The target is an ESAT-6-like protein.

Target sequence: MSGDGHIQVTFGAVNEAAMDTDSIAAQIAQQLSDLKAYLAPLVASWSGEASSDFQALQAKWDASANDLNQVLRQISQSLRTAGDNYLNTERSNKQIWG

Starting minibinder sequence: SEEEIEELEEIIEELEELLEKVEETWEKLEELIEEFSEEDEEEAKKIVAQLKVLKKSVKKLIKKVKKLIKILKKFVKIAKIAIKYIKKNQ

Backbone model:
């Protein structure tokens, strides 16, 4: 009935959102890995017969895949930082009150 | 070949479905930020700051996934044109 019950429910919602974000990020990372495996032989085959326009598209793909990997790492870092900050916040609040 | 194009199209559909889920997650983060912003407690302020960082990273993810999908669709378009010309010239 006190603020403790409200705070506990609020942490639950934040934790659920973090877990959902992590799950979706992992699924996207898996699809990117699958894409790299599928595209590698296609690009090799098409580059032997393709125009310079296709080679430019391959370069854009490589850059975009690298950018996506960096964003996925940023999400992983943000989730780790959030976990650490939740624990530190609870300890600090109890010390102040206690 | 045509089988490889079909596989790539299936992956594009899966990415589009994941993009919808990422957009839903972004909206959930916004809702949580609004709920915690109504609280004046220091704990709530720390949570809002963390959620804003995560929301920003999720927005970047949405942009990068959209860009990747556009590139993949261009690969499919070029491959279909090439196959059409090969069949015409046989």

All structures and outcomes described here are computed predictions, and none has been checked by experiment.

## Round 1: position 15

What happens if the binder's first helix takes the edit Leu15→Asp? The modelled interaction gets much weaker. Leu15 rests against the target's Gln31, whereas the Asp variant has no reliable binding position. Aspartate is shorter and charged, so the likely cost is lost packing and a charge partly shielded from water.

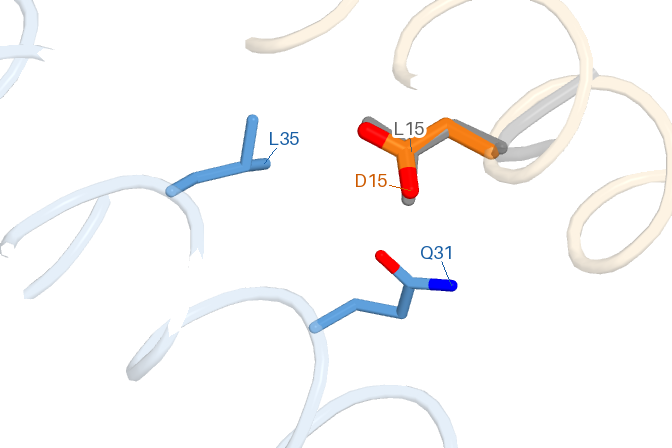
Leu15→Asp beside the target's Gln31 and Leu35, with the old side chain gray, the new one orange and target residues blue. The close-ups each come from a single predicted structure, whose polar contacts are dashed; the text goes by what most predictions agree on, which may be fewer bonds.

## Round 2: positions 4 and 68

How does the binder fare with Glu4→Trp + Leu68→Asn? Its modelled interaction is far weaker. Glu4, on the first helix, touches the target's Leu42, and Leu68, on the second, lies against the target's Trp61 and Ser64. The variant cannot be placed with confidence, and this round alone cannot say which edit is responsible.

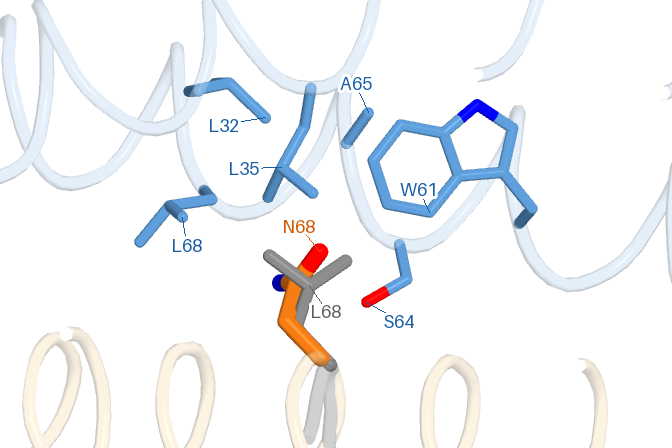
Leu68→Asn laid onto the earlier design's pose, near the target's Trp61 and Ser64.

## Round 3: positions 28 and 72

What about Lys28→Ala + Leu72→Asn? The modelled interaction weakens sharply, and the docking becomes uncertain. The binder's Lys28 forms a salt bridge with the target's Asp20, while Leu72 sits against the target's Leu35 and Trp61. Alanine cannot pair with a charge, and asparagine is a polar substitute in a greasy spot, so either edit could matter.

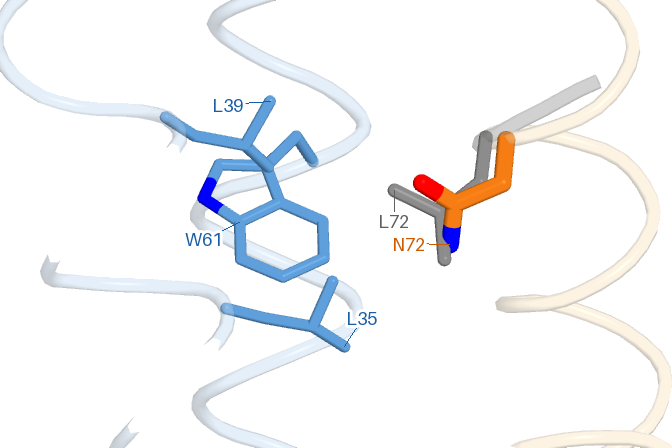
Leu72→Asn overlaid on the earlier design's pose, with the target's Leu35, Leu39 and Trp61.

## Round 4: positions 46 and 78

Where does Lys46→Arg + Ile78→Gly take the design? To a much weaker modelled interaction, with no dependable pose. The binder's Lys46 has no steady target contact, and Ile78 only grazes the target's Phe54 and Leu57, which hardly explains so large a drop. Glycine may destabilize the second helix, though it is not tested alone.

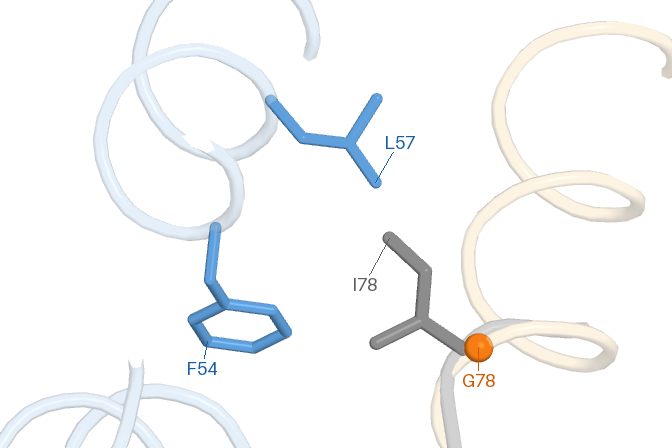
Ile78→Gly superimposed on the earlier design's pose, beside the target's Phe54 and Leu57.

## Round 5: positions 29 and 64

What follows from Leu29→Ile + Lys64→Trp? The modelled interaction gets weaker, and the binder's placement is unclear. Its Leu29 just brushes the target's Ala17, but Lys64 lies along the target's Asp67, Leu68 and Val71 and forms a salt bridge with Asp67. Tryptophan gives up that charge and adds bulk, a plausible cost that cannot be separated from the other edit.

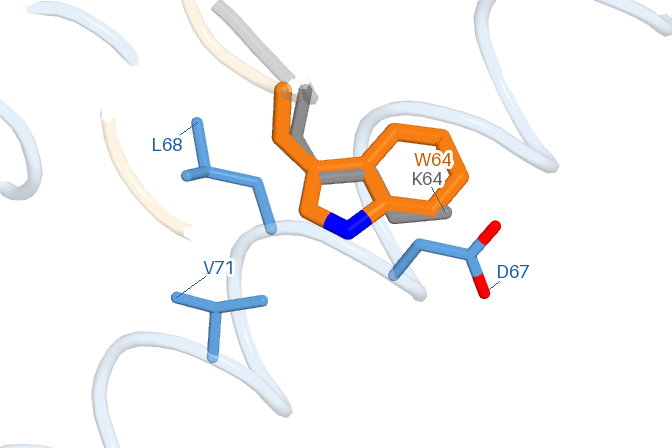
Lys64→Trp next to the target's Asp67, Leu68 and Val71.

## Round 6: positions 18 and 68

How does Leu18→Phe + Leu68→Ile turn out? The modelled interaction is much weaker, and no trustworthy pose emerges. The binder's Leu18 meets the target's Gln27 and Ile28, and its Leu68 meets Trp61 and Ser64. Both replacements remain hydrophobic, which suggests that shape matters at one or both sites.

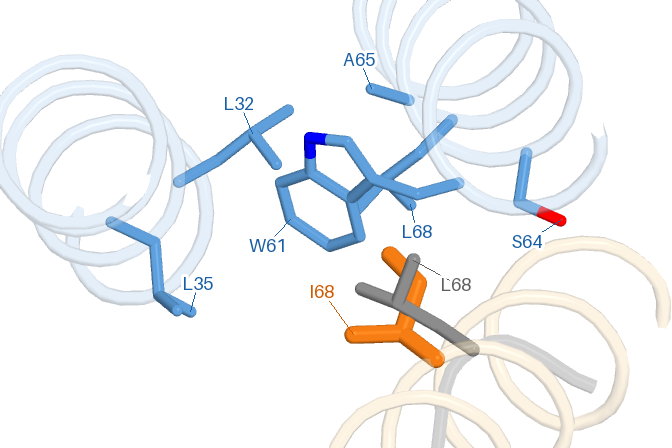
Leu68→Ile among target residues including Trp61, Ser64 and Ala65.

## Round 7: position 68

What does Leu68→Glu do by itself? It greatly weakens the modelled interaction. The binder's leucine packing against the target's Trp61 and Ser64 gives way to an uncertain arrangement. Glutamate would put a negative charge in a largely nonpolar pocket, where shedding its water is probably expensive.

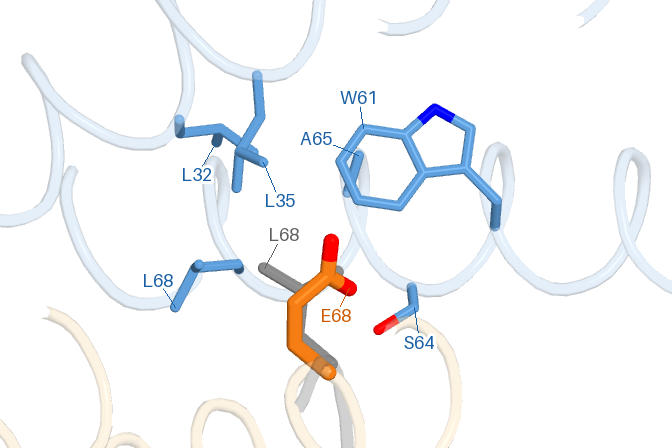
Leu68→Glu laid onto the earlier design's pose, near the target's Trp61, Ser64 and Leu68.

## Round 8: position 75

Further along the binder's second helix, what is the effect of Phe75→Ser? A far weaker modelled interaction results, without a convincing pose. Phe75 nestles among the target's Trp46, Phe54, Leu57 and Trp61. Small, polar serine would presumably leave this aromatic-rich hollow unfilled.

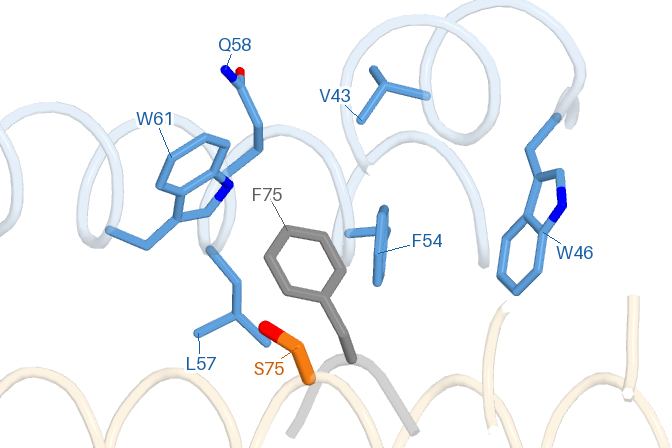
Phe75→Ser with the target's Trp46, Phe54, Leu57 and Trp61 around it.

## Round 9: position 68

And Leu68→Asn, with no accompanying edit? Here the modelled interaction gets much weaker. The binder loses its leucine against the target's Trp61 and Ser64, and the prediction cannot settle on a position for it. This edit is therefore enough to cause a drop like that in round 2, leaving the effect of the binder's Trp4 unknown.

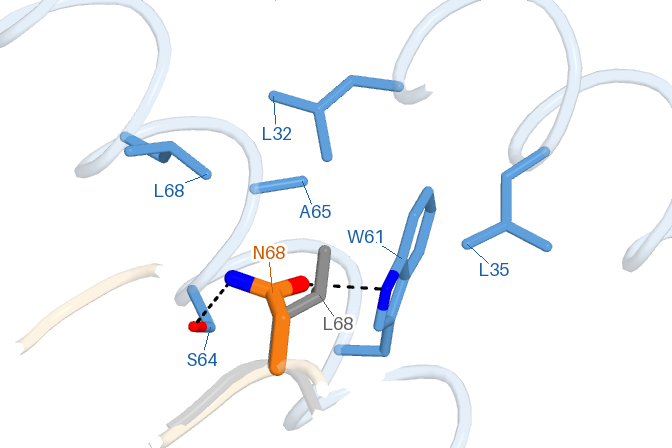
Leu68→Asn facing the target's Trp61 and Ser64.

## Round 10: positions 57 and 61

What comes of Ser57→His + Leu61→Val? The modelled interaction weakens, and the pose is in doubt. The binder's Ser57 only skims the target's Val71, Gln74, Ile75 and Ser78, while Leu61 reaches into Ile28, Val71, Leu72 and Ile75. Valine may fall short of that hydrophobic cluster, or histidine may crowd its edge.

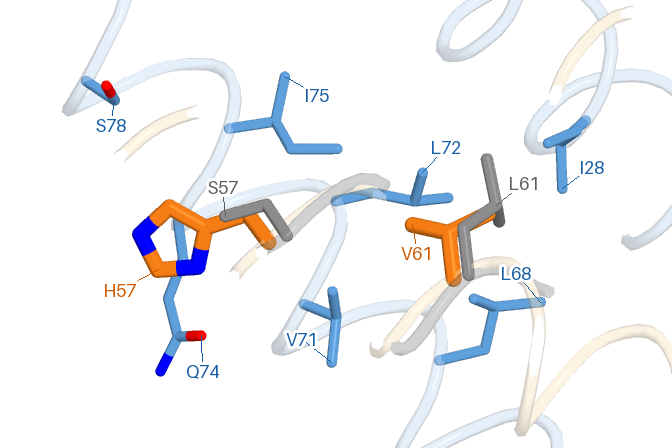
Ser57→His + Leu61→Val near the target's Ile28, Val71, Leu72, Gln74 and Ile75.

## Round 11: position 71

How does the binder respond to Ile71→Val? Its modelled interaction becomes much weaker, with no reliable docking. Ile71 lies against the target's Leu57, Lys60 and Trp61, and valine is just one carbon smaller. A close fit may matter here, although the contacts do not fully explain the size of the loss.

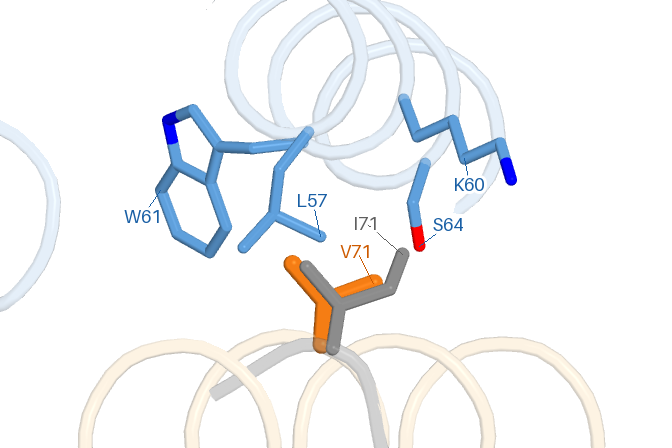
Ile71→Val overlaid on the earlier design's pose, with the target's Leu57, Lys60 and Trp61.

## Round 12: position 39

What does Glu39→Phe do in the loop between the binder's helices? It makes the modelled interaction weaker and the placement uncertain. Glu39 has only a glancing contact with the target's His6, so the contacts offer little explanation. A hydrophobic ring may simply be ill suited to this loop.

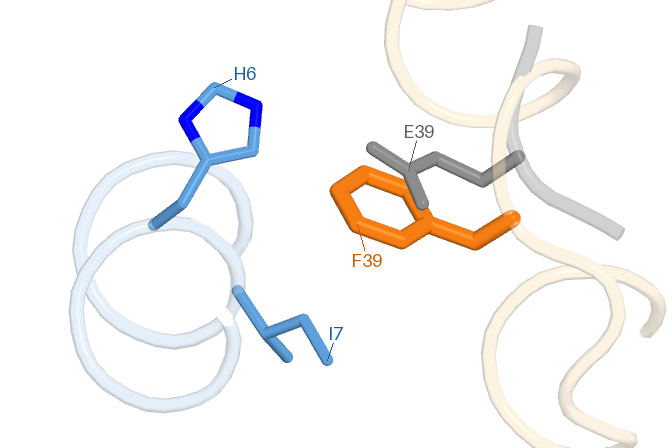
Glu39→Phe near the target's His6 and Ile7.

## Round 13: positions 4 and 11

With the starting sequence still the best design so far, what does Glu4→Gln + Ile11→Met bring? The modelled interaction gets much stronger, and both edits are carried forward. The binder's Gln4 keeps the contact with the target's Leu42 and adds a backbone hydrogen bond with Tyr38. Where Ile11 touched the target's Leu35, Met11 spreads across Asp34, Leu35 and Tyr38 and makes a backbone hydrogen bond with Gln31.

Elsewhere, the binder's Glu35 gains a hydrogen bond to the target's Thr10, and Phe75 reaches the target's Leu39. Neutral glutamine and long, flexible methionine may help the first helix settle, but neither can be credited alone.

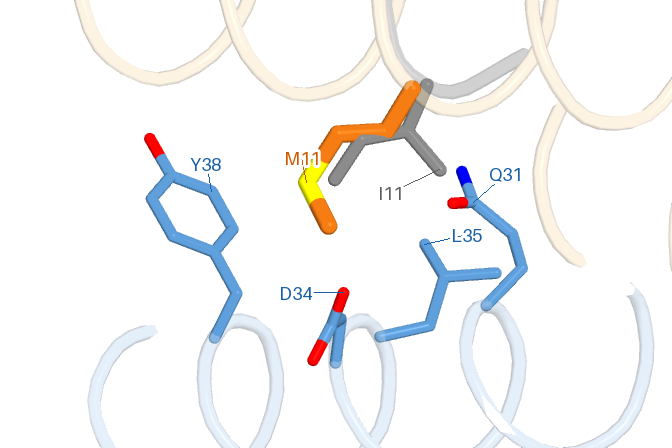
Ile11→Met alongside the target's Gln31, Asp34, Leu35 and Tyr38.

## Round 14: positions 36 and 71

Building on that design, what happens with Phe36→Asn + Ile71→Phe? The modelled interaction weakens greatly, and the pose is no longer dependable. The binder's Phe36 covers the target's Thr10, Phe11 and Val14, and Ile71 fits against Leu57, Lys60 and Trp61. Asparagine may uncover the first patch, and phenylalanine may overfill the second.

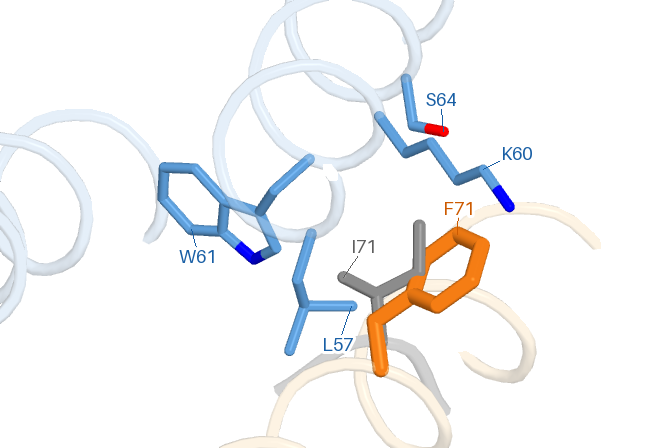
Ile71→Phe beside the target's Leu57, Lys60 and Trp61.

## Round 15: position 22

What is the result of Val22→Phe? The modelled interaction is far weaker than in the best design so far. The binder's Val22 touches the target's Ile24, and the new ring extends to Thr21, Ala25 and Ile28 as well. The binder's Leu61 also picks up the target's Leu68, but Glu35 loses its hydrogen bond to Thr10 and Ile71 loses Leu57. The ring probably wedges the binder into a poorer overall fit.

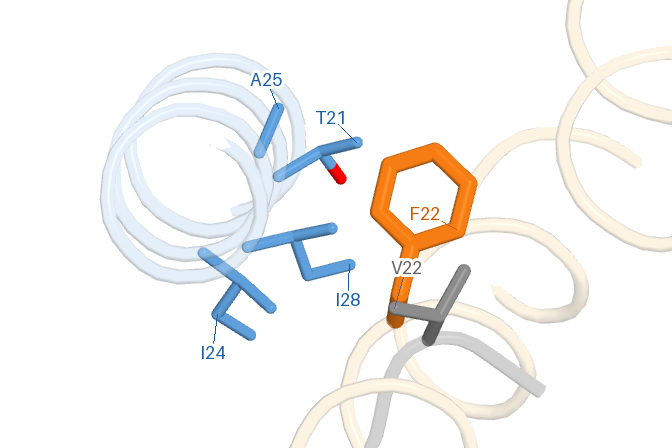
Val22→Phe against the target's Thr21, Ile24, Ala25 and Ile28.

## Round 16: position 68

What does Leu68→Asn do in the binder that carries Gln4 and Met11? The modelled interaction gets stronger, and this becomes the best design so far. Leucine only packed against the target's Trp61 and Ser64, whereas asparagine hydrogen-bonds to both and packs against Trp61 and the target's Leu68.

The binder's Ala79 now reaches the target's Phe54, and Ala82 and Ile83 reach Trp46. In exchange, the binder's Val22, Ile47 and Val65 lose contact with the target's Ile24, Val14 and Ile28, respectively.

Why the difference from round 9? A buried amide needs well-aligned partners, and the edits at positions 4 and 11 may hold the binder where it can find them.

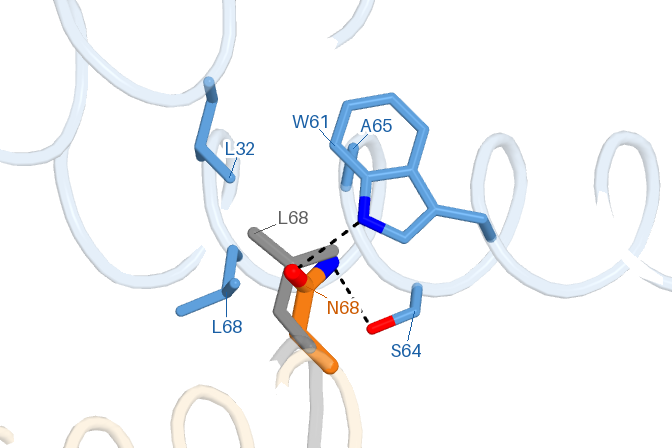
Leu68→Asn with the target's Trp61, Ser64 and Leu68.

## Round 17: position 15

With Asn68 also in place, how does Leu15→Asp fare? The modelled interaction gets much weaker, so Leu15 stays. The binder's Asp15 keeps the contact with the target's Gln31 and adds a hydrogen bond to it, while Leu8 gains contact with the target's Tyr38. As in round 1, placing a charge near the target's hydrophobic Leu35 probably costs more than it returns.

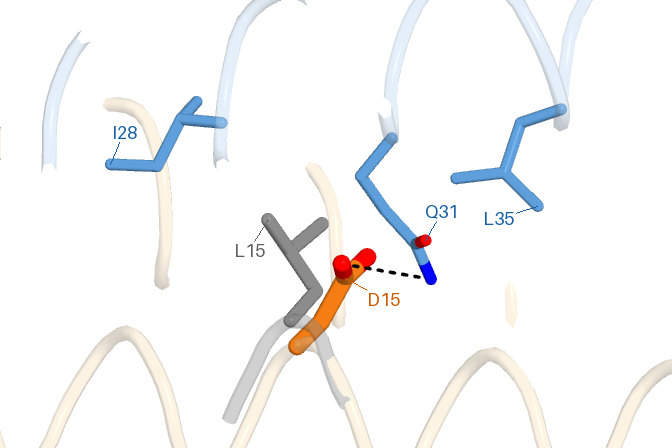
Leu15→Asp near the target's Ile28, Gln31 and Leu35.

## What this target wants

The best design overall comes from round 16 and carries Glu4→Gln + Ile11→Met + Leu68→Asn. Its interface is confidently predicted, and its modelled interaction is much stronger than the starting design's.

Final sequence: SEEQIEELEEMIEELEELLEKVEETWEKLEELIEEFSEEDEEEAKKIVAQLKVLKKSVKKLIKKVKKNIKILKKFVKIAKIAIKYIKKNQ

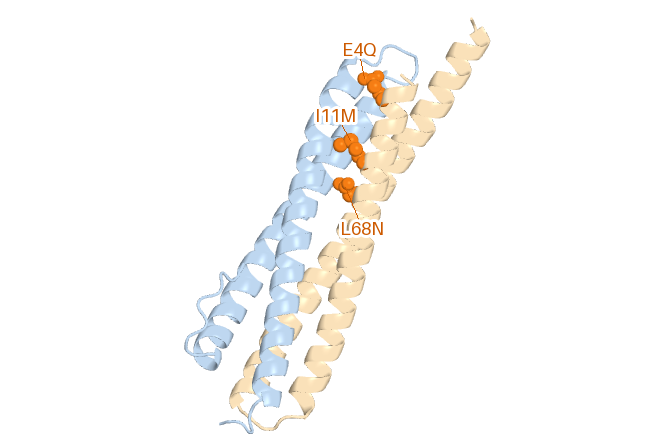
The whole final complex, with the target pale blue, the binder pale orange and the side chains that differ from the start as orange spheres.

The predictions favor a long, closely fitted hydrophobic face across both binder helices. Single edits support keeping the binder's Leu15 by the target's Gln31, Ile71 by Lys60 and Trp61, and aromatic Phe75 among Leu39, Val43, Phe54 and Leu57. The binder's Leu18, Phe36, Leu61 and Leu72 also pack at the interface, but were changed only in pairs, so the evidence for each is less direct.

They also favor Gln4 and Met11 together along the target's stretch from Gln31 to Leu42. With that pair present, binder position 68 does better with a neutral amide that hydrogen-bonds to the target's Trp61 and Ser64. Without it, leucine is preferred.

The predictions argue against aspartate at binder position 15, a bulky ring at 22 or in the loop at 39, smaller side chains at 71 and 75, and, in the starting design at least, glutamate at 68. An added contact or hydrogen bond appears to help only when the rest of the interface can accommodate it.